# Nanobody designs against an Asgard HTH hxlR-type protein

The target is an HTH hxlR-type domain-containing protein from the Asgard group.

Target sequence: MMELDVTFFVRPAVWVVLKELSWGDRFEHDLSGKVEKEIDSTSMPFGEVADKLVGSEICYRFKGGEGNPYLTLTEKGWTITEKLLAIEDILKDWT

Starting nanobody, numbered sequentially along the chain: QVQLQESGGGLVQAGGSLRLSCAASGNNFSRYAYGWYRQAPGKEREFVAAILVFGTTFYADSVKGRFTISRDNAKNTVYLQMNSLKPEDTAVYYCASLEKGYWGQGTQVTVSS

The two are predicted to dock like this:
Amino acid sequence: MMELDVTFFVRPAVWVVLKELSWGDRFEHDLSGKVEKEIDSTSMPFGEVADKLVGSEICYRFKGGEGNPYLTLTEKGWTITEKLLAIEDILKDWT
Amino acid sequence: QVQLQESGGGLVQAGGSLRLSCAASGNNFSRYAYGWYRQAPGKEREFVAAILVFGTTFYADSVKGRFTISRDNAKNTVYLQMNSLKPEDTAVYYCASLEKGYWGQGTQVTVSS
């Protein structure tokens, strides 16, 4: 299992990905496009973000019969994502 | 930890139908992706169908159009509706949680010609 530290989770691309997966099953290709649209340049490419999320068991990558992978949150991923979303809600309430 | 128990297998004539159920115990059923696999005697276990957390489905080519995977989060149950059954579908069918790799004990499906 890949180890991630807290600084990984403050990356905007990670937040976009986790939030999107909290609303639906997503093709990796669609997530990549969303990140590129919403995040300017980043030091970590989407593919590396996705691989780290899968390697840490935060996401599960399912390859359908056509080789177009989907990402979905694991139980660990849901736990992390719910806490991140709760932080976001708290911050919005204070502005 | 998730425990999975399959039911609904049996003997059926070719062209017939069966519906398999997979009861899951444990927390957070709605947050797991599930699948069905099958294994015929002397063959490797093969993928049949999967259903992701929000209901996206995938099927092996050999079952597309005949089998339908579904889930009922209120009942903690995954289903496999098998229609137009063929002798080649004869196998032990296993339910699995995809991320954790937990498996049920399997249910036998036998399709007579």
């Amino acid at each position: 299992m890949m180890e991630l530290d807290v600084t990984f989770f403050v990356r905007p691309a990670v937040w976009v990905v986790l939030k999107e997966l909290s609303w639906g099953d997503r093709f990796e290709h669609d997530l990549s496009g969303k990140v590129e649209k919403e995040i300017d340049s980043t030091s970590m490419p989407f593919g590396e973000v996705a691989d780290k999320l899968v390697g840490s068991e935060i996401c599960y990558r399912f390859k359908g019969g056509e080789g177009n992978p989907y990402l979905t949150l694991t139980e660990k991923g849901w736990t992390i994502t719910e806490k991140l979303l709760a932080i976001e809600d708290i911050l919005k309430d204070w502005t | 930890q998730v425990q999975l128990q399959e039911s609904g297998g049996g003997l059926v004539q070719a062209g017939g139908s069966l519906r398999l159920s997979c009861a899951a115990s444990g927390n957070n059923f709605s947050r797991y992706a599930y699948g069905w696999y099958r294994q015929a005697p002397g063959k490797e276990r093969e993928f049949v169908a999967a259903i992701l957390v929000f209901g996206t489905t995938f099927y092996a080519d050999s079952v597309k159009g005949r089998f339908t995977i579904s889930r009922d989060n209120a009942k903690n149950t995954v289903y496999l509706q098998m229609n137009s059954l063929k002798p080649e579908d004869t196998a032990v069918y296993y339910c699995a949680s995809l991320e954790k790799g937990y498996w049920g004990q399997g249910t036998q499906v036998t399709v007579s010609s």

Every structure and outcome here is computed; none is measured.

## 1. Positions 28, 32, 54 and 99

This candidate swaps N to L at position 28, Y to D at 32, F to L at 54 and E to D at 99. Together they sharply reduce predicted binding relative to the starting design, which remains the incumbent. The binder's N28, Y32 and E99 all hydrogen-bond to the target's E75, while binder F54 lies against target S22 through D25 and W78. Both patches are altered at once and no reliable pose emerges, so no single swap can be blamed.

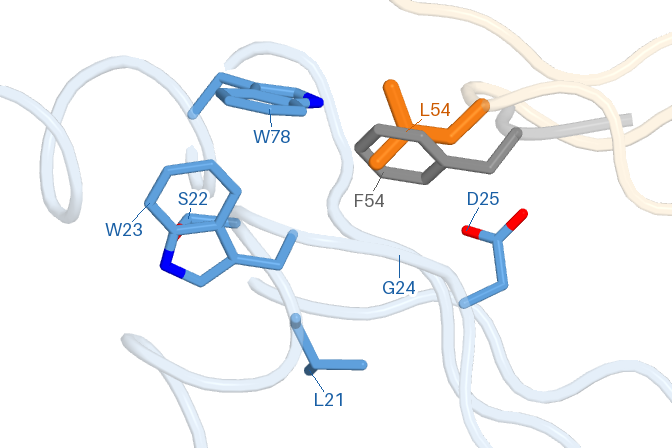
F to L at binder position 54 near target S22 to D25 and W78, with the old side chain gray, the new one orange and target residues blue. Only one of the repeated predictions is pictured each time, with dashes for its possible hydrogen bonds; only those that persist from model to model count as bonds in the text.

## 2. Positions 32, 56, 98 and 99

The swaps are Y to W at position 32, T to V at 56, L to F at 98 and E to F at 99. In predicted binding, this candidate underperforms the incumbent. Its placement is uncertain, but valine lacks the hydroxyl that binder T56 offers target D25, and phenylalanine cannot replace binder E99's hydrogen bond to the target's E75 backbone. Either loss could contribute.

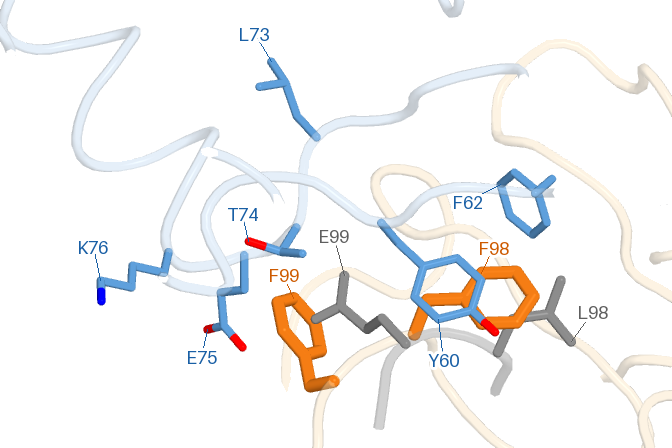
E to F at position 99 and L to F at 98, with target Y60, F62, T74 and E75.

## 3. Positions 53 and 99

With V to T at position 53 and E to D at 99, predicted affinity increases, and this candidate becomes the incumbent. In CDR2, T53 keeps the backbone hydrogen bond to target D25 and adds a bond to target T72, as its new hydroxyl allows. In CDR3, the shorter D99 still touches target T74 but gives up Y60 and the E75 backbone. Binder R31 gains a backbone hydrogen bond to target W78, while binder Y32 loses its bond to E75. The gain belongs to the pair of swaps.

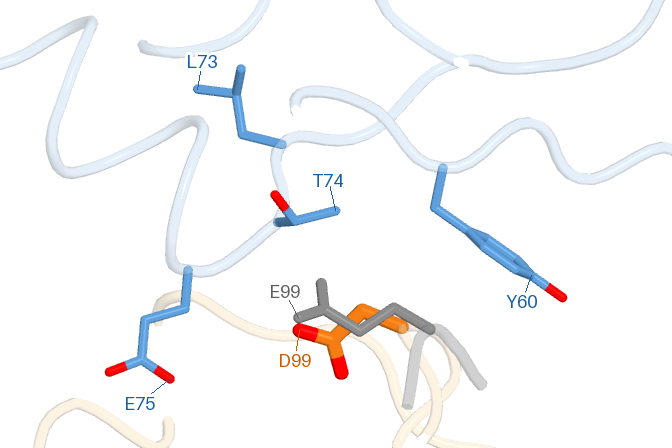
E to D at position 99, with target Y60, L73, T74 and E75.

## 4. Positions 31, 54, 56 and 98

This candidate swaps R to V at position 31, F to L at 54, T to H at 56 and L to F at 98. The combination greatly weakens predicted binding. Valine cannot form binder R31's salt bridge with target E82, and the swaps at 54 and 56 alter two residues that hold target D25. Without a dependable model of the complex, these remain possible causes.

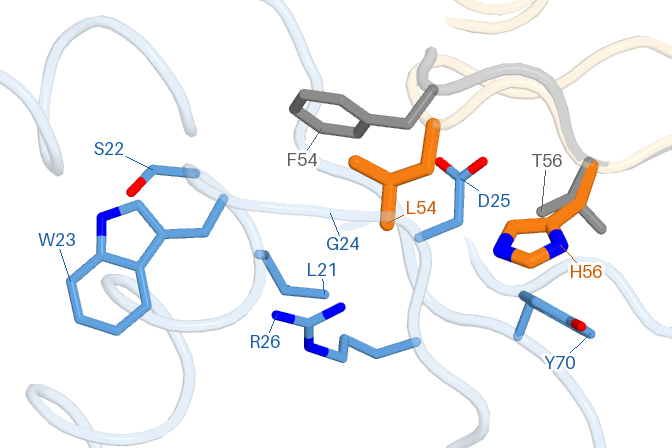
F to L at position 54 and T to H at 56, laid onto the earlier design's pose near target S22 to D25 and Y70.

## 5. Position 98

The only swap is L to F at position 98, and the candidate's predicted binding falls far below the incumbent's. Binder L98 rests against Y60 and F62 on a target strand. An aromatic ring might seem a natural partner for them, but it yields no trustworthy pose, perhaps because it is too bulky or rigid for the space. This swap alone could account for candidate 4.

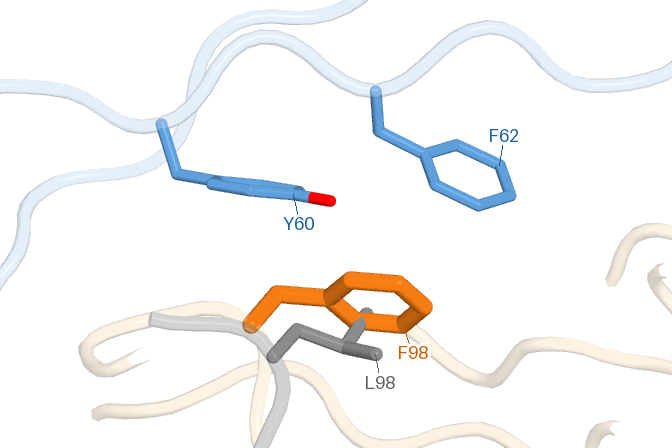
L to F at position 98, with target Y60 and F62.

## 6. Positions 31, 32, 58 and 98

As a result of R to H at position 31, Y to D at 32, F to M at 58 and L to F at 98, predicted affinity drops steeply. The binding mode is unresolved. Histidine is a poor substitute for arginine opposite target E82, and binder D32 would bring a negative charge near target E75. Since F98 is damaging by itself, however, little can be learned about the other swaps.

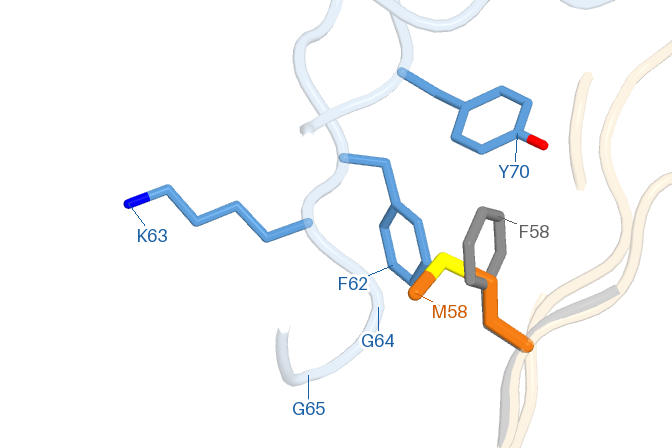
F to M at position 58, laid onto the earlier design's pose near target F62, G64 and Y70.

## 7. Positions 50, 54, 58 and 99

The swaps are A to P at position 50, F to M at 54, F to T at 58 and D to E at 99. Their predicted effect is a large loss of binding. In the incumbent, binder A50 and F58 both touch target F62. Proline could distort the strand leading into CDR2, and methionine lacks the flat face of binder F54. No convincing complex is available to separate these possibilities.

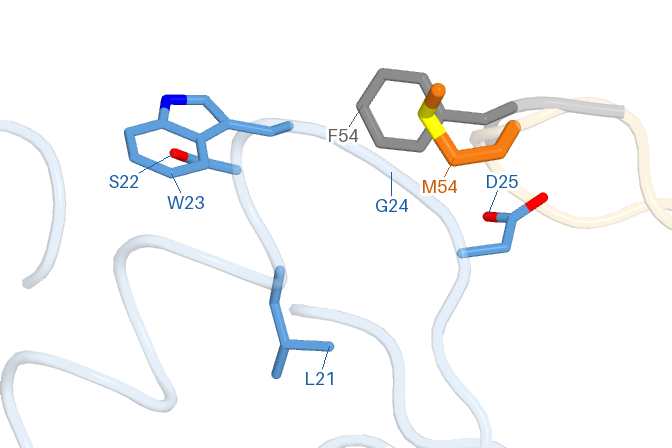
F to M at position 54, laid onto the earlier design's pose near target L21 to D25.

## 8. Positions 28, 32, 53 and 98

This candidate swaps N to S at position 28, Y to S at 32, T to R at 53 and L to A at 98. It underperforms the incumbent by a wide predicted margin and has no settled pose. Binder N28 has no stable contact to lose here. Shrinking Y32 and L98 removes surface that meets target E75, W78, Y60 and F62, while arginine may crowd the spot where binder T53 bonds to target T72.

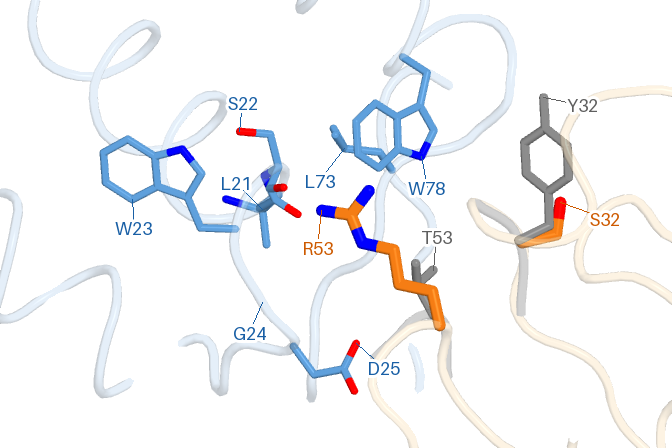
T to R at position 53 and Y to S at 32, laid onto the earlier design's pose near target D25, L73 and W78.

## 9. Position 54

With F to K at position 54, predicted affinity decreases sharply. Binder F54 spreads its ring over target S22, W23, G24 and D25, and its backbone hydrogen-bonds to D25. Lysine could in principle pair with that aspartate, yet no credible pose results. The patch appears to need a broad nonpolar face more than a complementary charge.

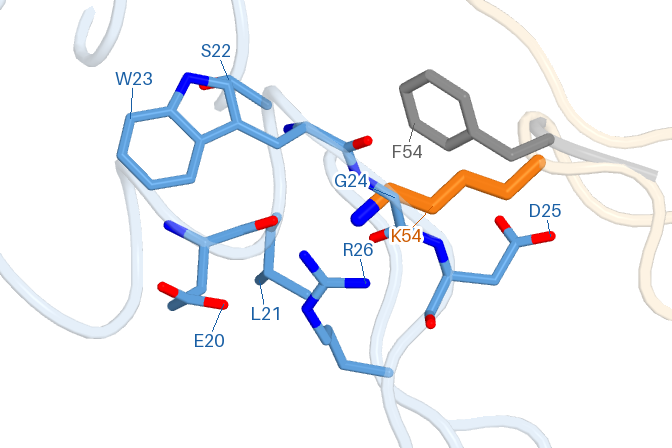
F to K at position 54, laid onto the earlier design's pose near target E20 to R26.

## 10. Position 52

Swapping L to Y at position 52 greatly reduces predicted binding. In CDR2, L52 sits against target D25 and Y70, next to the binder residues that hydrogen-bond to D25. The tyrosine variant cannot be placed with confidence. A plausible reading is that its larger ring holds the loop away from those bonds.

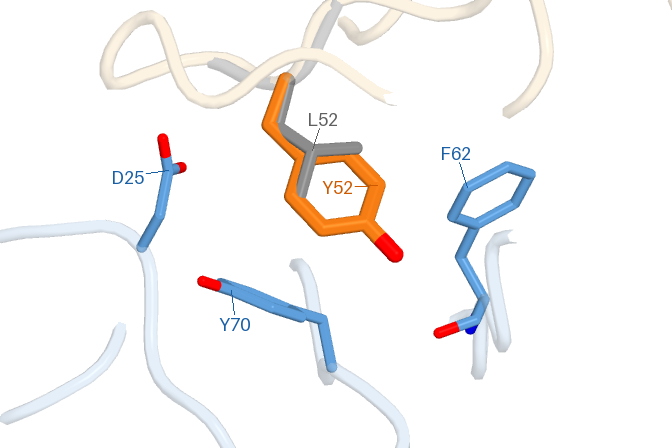
L to Y at position 52, laid onto the earlier design's pose near target D25, F62 and Y70.

## 11. Position 58

The candidate with F to V at position 58 outperforms the incumbent in predicted binding and replaces it. Binder F58 touches target F62, G64 and Y70, and valine keeps the first two in this model. Binder T53 also loses its hydrogen bond to target T72, so the contacts alone do not explain the gain. A compact side chain may simply fit more easily beside the target's glycine-rich loop.

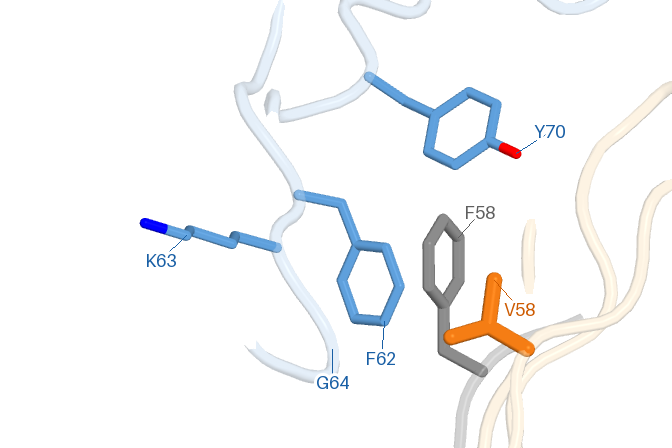
F to V at position 58, with target F62, K63, G64 and Y70.

## 12. Position 32

As a result of Y to R at position 32, predicted affinity increases, and the swap is carried forward. In CDR1, Y32 lies against target E75 and W78, whereas arginine forms a salt bridge with E75. Binder N28 regains its hydrogen bond to E75, and binder R31 loses its backbone bond to W78. Charge pairing is the likely benefit, since R31 and R32 now face E82 and E75 on the same target helix.

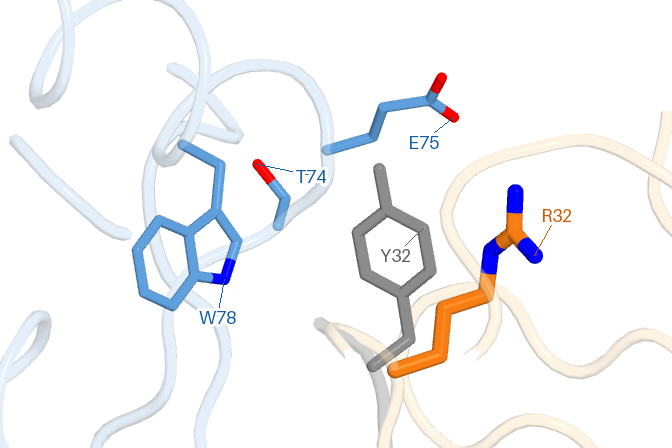
Y to R at position 32, with target T74, E75 and W78.

## 13. Positions 31, 33, 52 and 54

The swaps are R to V at position 31, A to Y at 33, L to Y at 52 and F to L at 54. They cut predicted binding severely and leave the pose undetermined. Binder A33 only grazes target Y60, which does not mean there is room for tyrosine. The candidate also gives up the salt bridge to target E82 and includes Y52, already harmful alone.

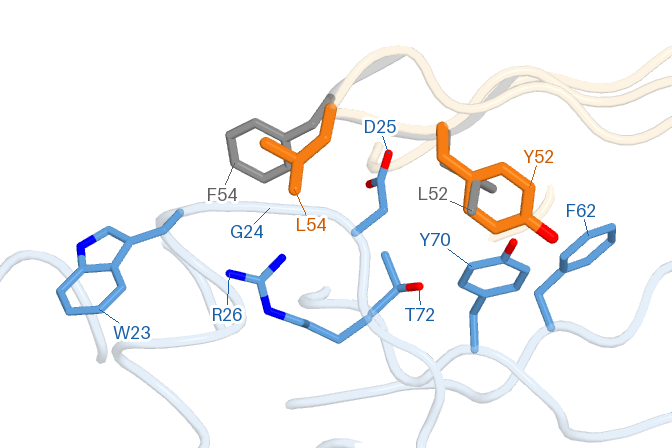
F to L at position 54 and L to Y at 52, laid onto the earlier design's pose near target W23, D25, F62 and Y70.

## 14. Position 98

With L to M at position 98, the candidate underperforms the incumbent in predicted binding. Methionine meets the same target residues, Y60 and F62, so no lost contact explains the decline. Taken with the phenylalanine result, this suggests that leucine's compact, branched shape matters beyond its hydrophobicity.

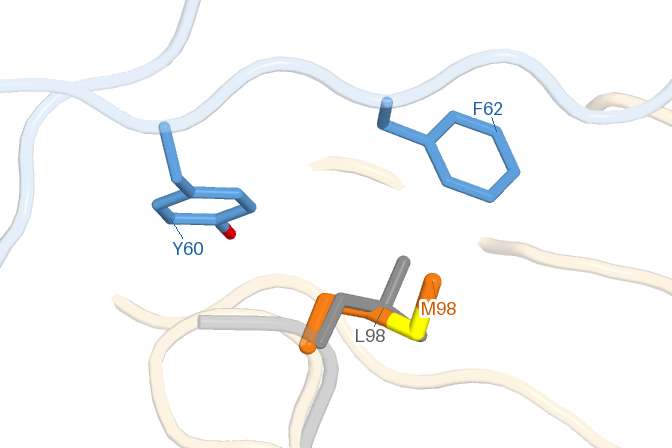
L to M at position 98, with target Y60 and F62.

## 15. Position 54

After F to W at position 54, predicted affinity falls steeply. In the incumbent, binder F54 covers target S22 through D25 and reaches W78. Tryptophan is also aromatic but gives no reliable complex. With lysine failing too, the site seems to select for size and shape as well as nonpolar character.

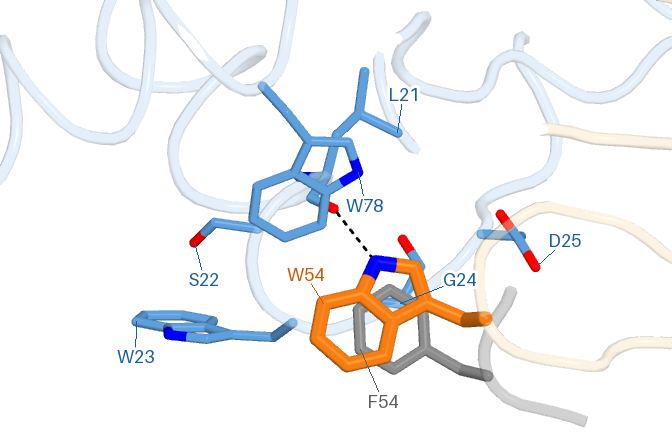
F to W at position 54, with target L21 to D25 and W78.

## 16. Position 100

Swapping K to D at position 100 strongly reduces predicted binding. In CDR3, K100 forms a salt bridge with target E57. Aspartate removes that pairing and would put like charges together, right after binder D99. Repulsion is a reasonable inference, although there is no dependable pose to confirm it.

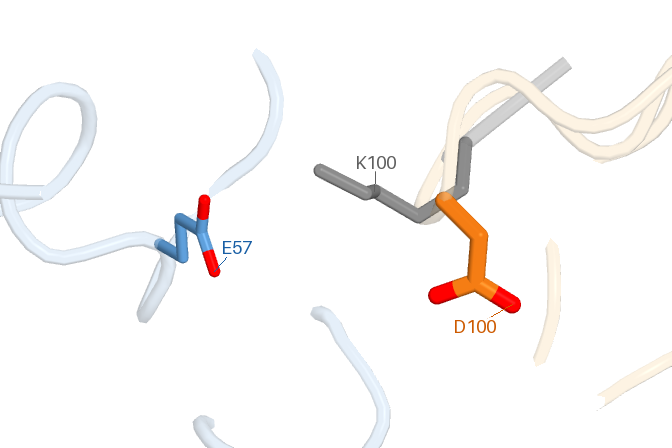
K to D at position 100, with target E57.

## 17. Positions 32, 53, 58 and 99

This candidate swaps R to S at position 32, T to V at 53, V to T at 58 and D to E at 99. Its predicted binding outperforms the incumbent's, and all four swaps are kept.

Binder V58, which touches target F62 and Y70 in the incumbent, gives way to a threonine that lies against G64 and hydrogen-bonds to E66 and the G65 backbone. Binder E99 keeps the contact D99 has with target Y60 and again reaches T74 and the E75 backbone. Binder V53 retains the backbone bond to target D25.

On the other side of the balance, binder S32 makes no lasting contact, N28 loses its bond to target E75, and L98 leaves target Y60. The new hydrogen bonds may outweigh these losses, but no swap is isolated. T58 and E99 also appear in candidate 7, so their value evidently depends on the residues around them.

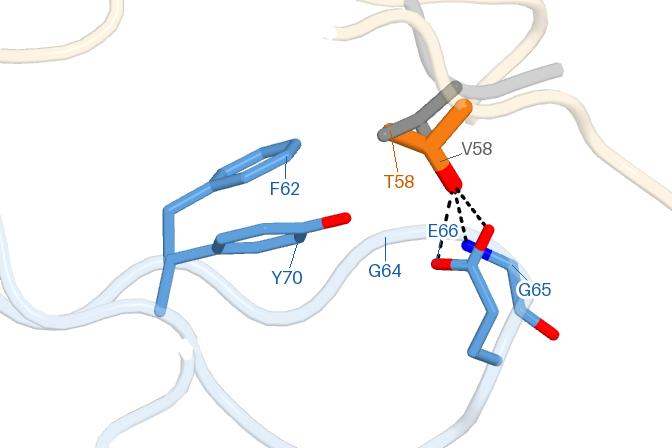
V to T at position 58, with target F62, G64, G65, E66 and Y70.

## What this target wants from a binder

Candidate 17 is the best design overall: QVQLQESGGGLVQAGGSLRLSCAASGNNFSRSAYGWYRQAPGKEREFVAAILVFGTTTYADSVKGRFTISRDNAKNTVYLQMNSLKPEDTAVYYCASLEKGYWGQGTQVTVSS

Its interface is modelled with confidence, and its predicted binding is far better than that of the starting design. Because positions 53 and 99 have reverted, the only net swaps are Y to S at position 32 and F to T at 58.

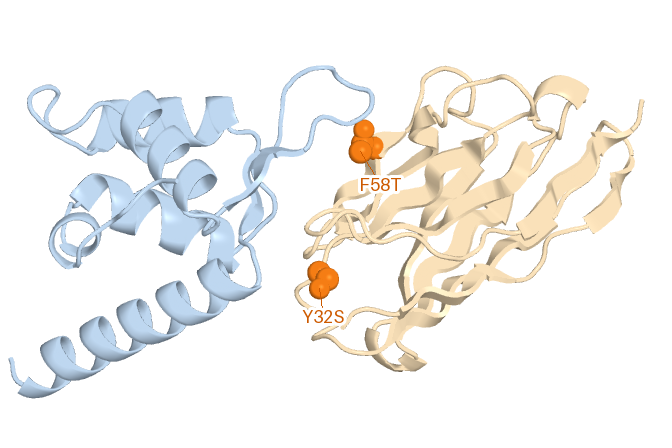
The final complex, with the target pale blue, the binder pale orange and side chains that differ from the start as orange spheres.

The predictions favor a CDR2 that closes around target D25, with backbone hydrogen bonds from binder positions 53 to 56 and a further bond from the T56 side chain. Phenylalanine is preferred at 54 and leucine at 52, while 53 accepts valine or threonine. Position 58 does best with a small, branched residue, and threonine there can also bond to the target's G65 and E66.

Target F62 is covered by binder F47, A50 and L98, with leucine the best residue tried at 98. At the target's acidic helix, the best model pairs binder R31 with E82 and uses binder E99 to reach the E75 backbone. Arginine at 32 helps as a single swap, though the best design does without it.

The predictions argue against larger rings at binder positions 52, 54 and 98, lysine at 54, methionine at 98 and a negative charge at 100. Swaps seen only in losing combinations remain untested on their own.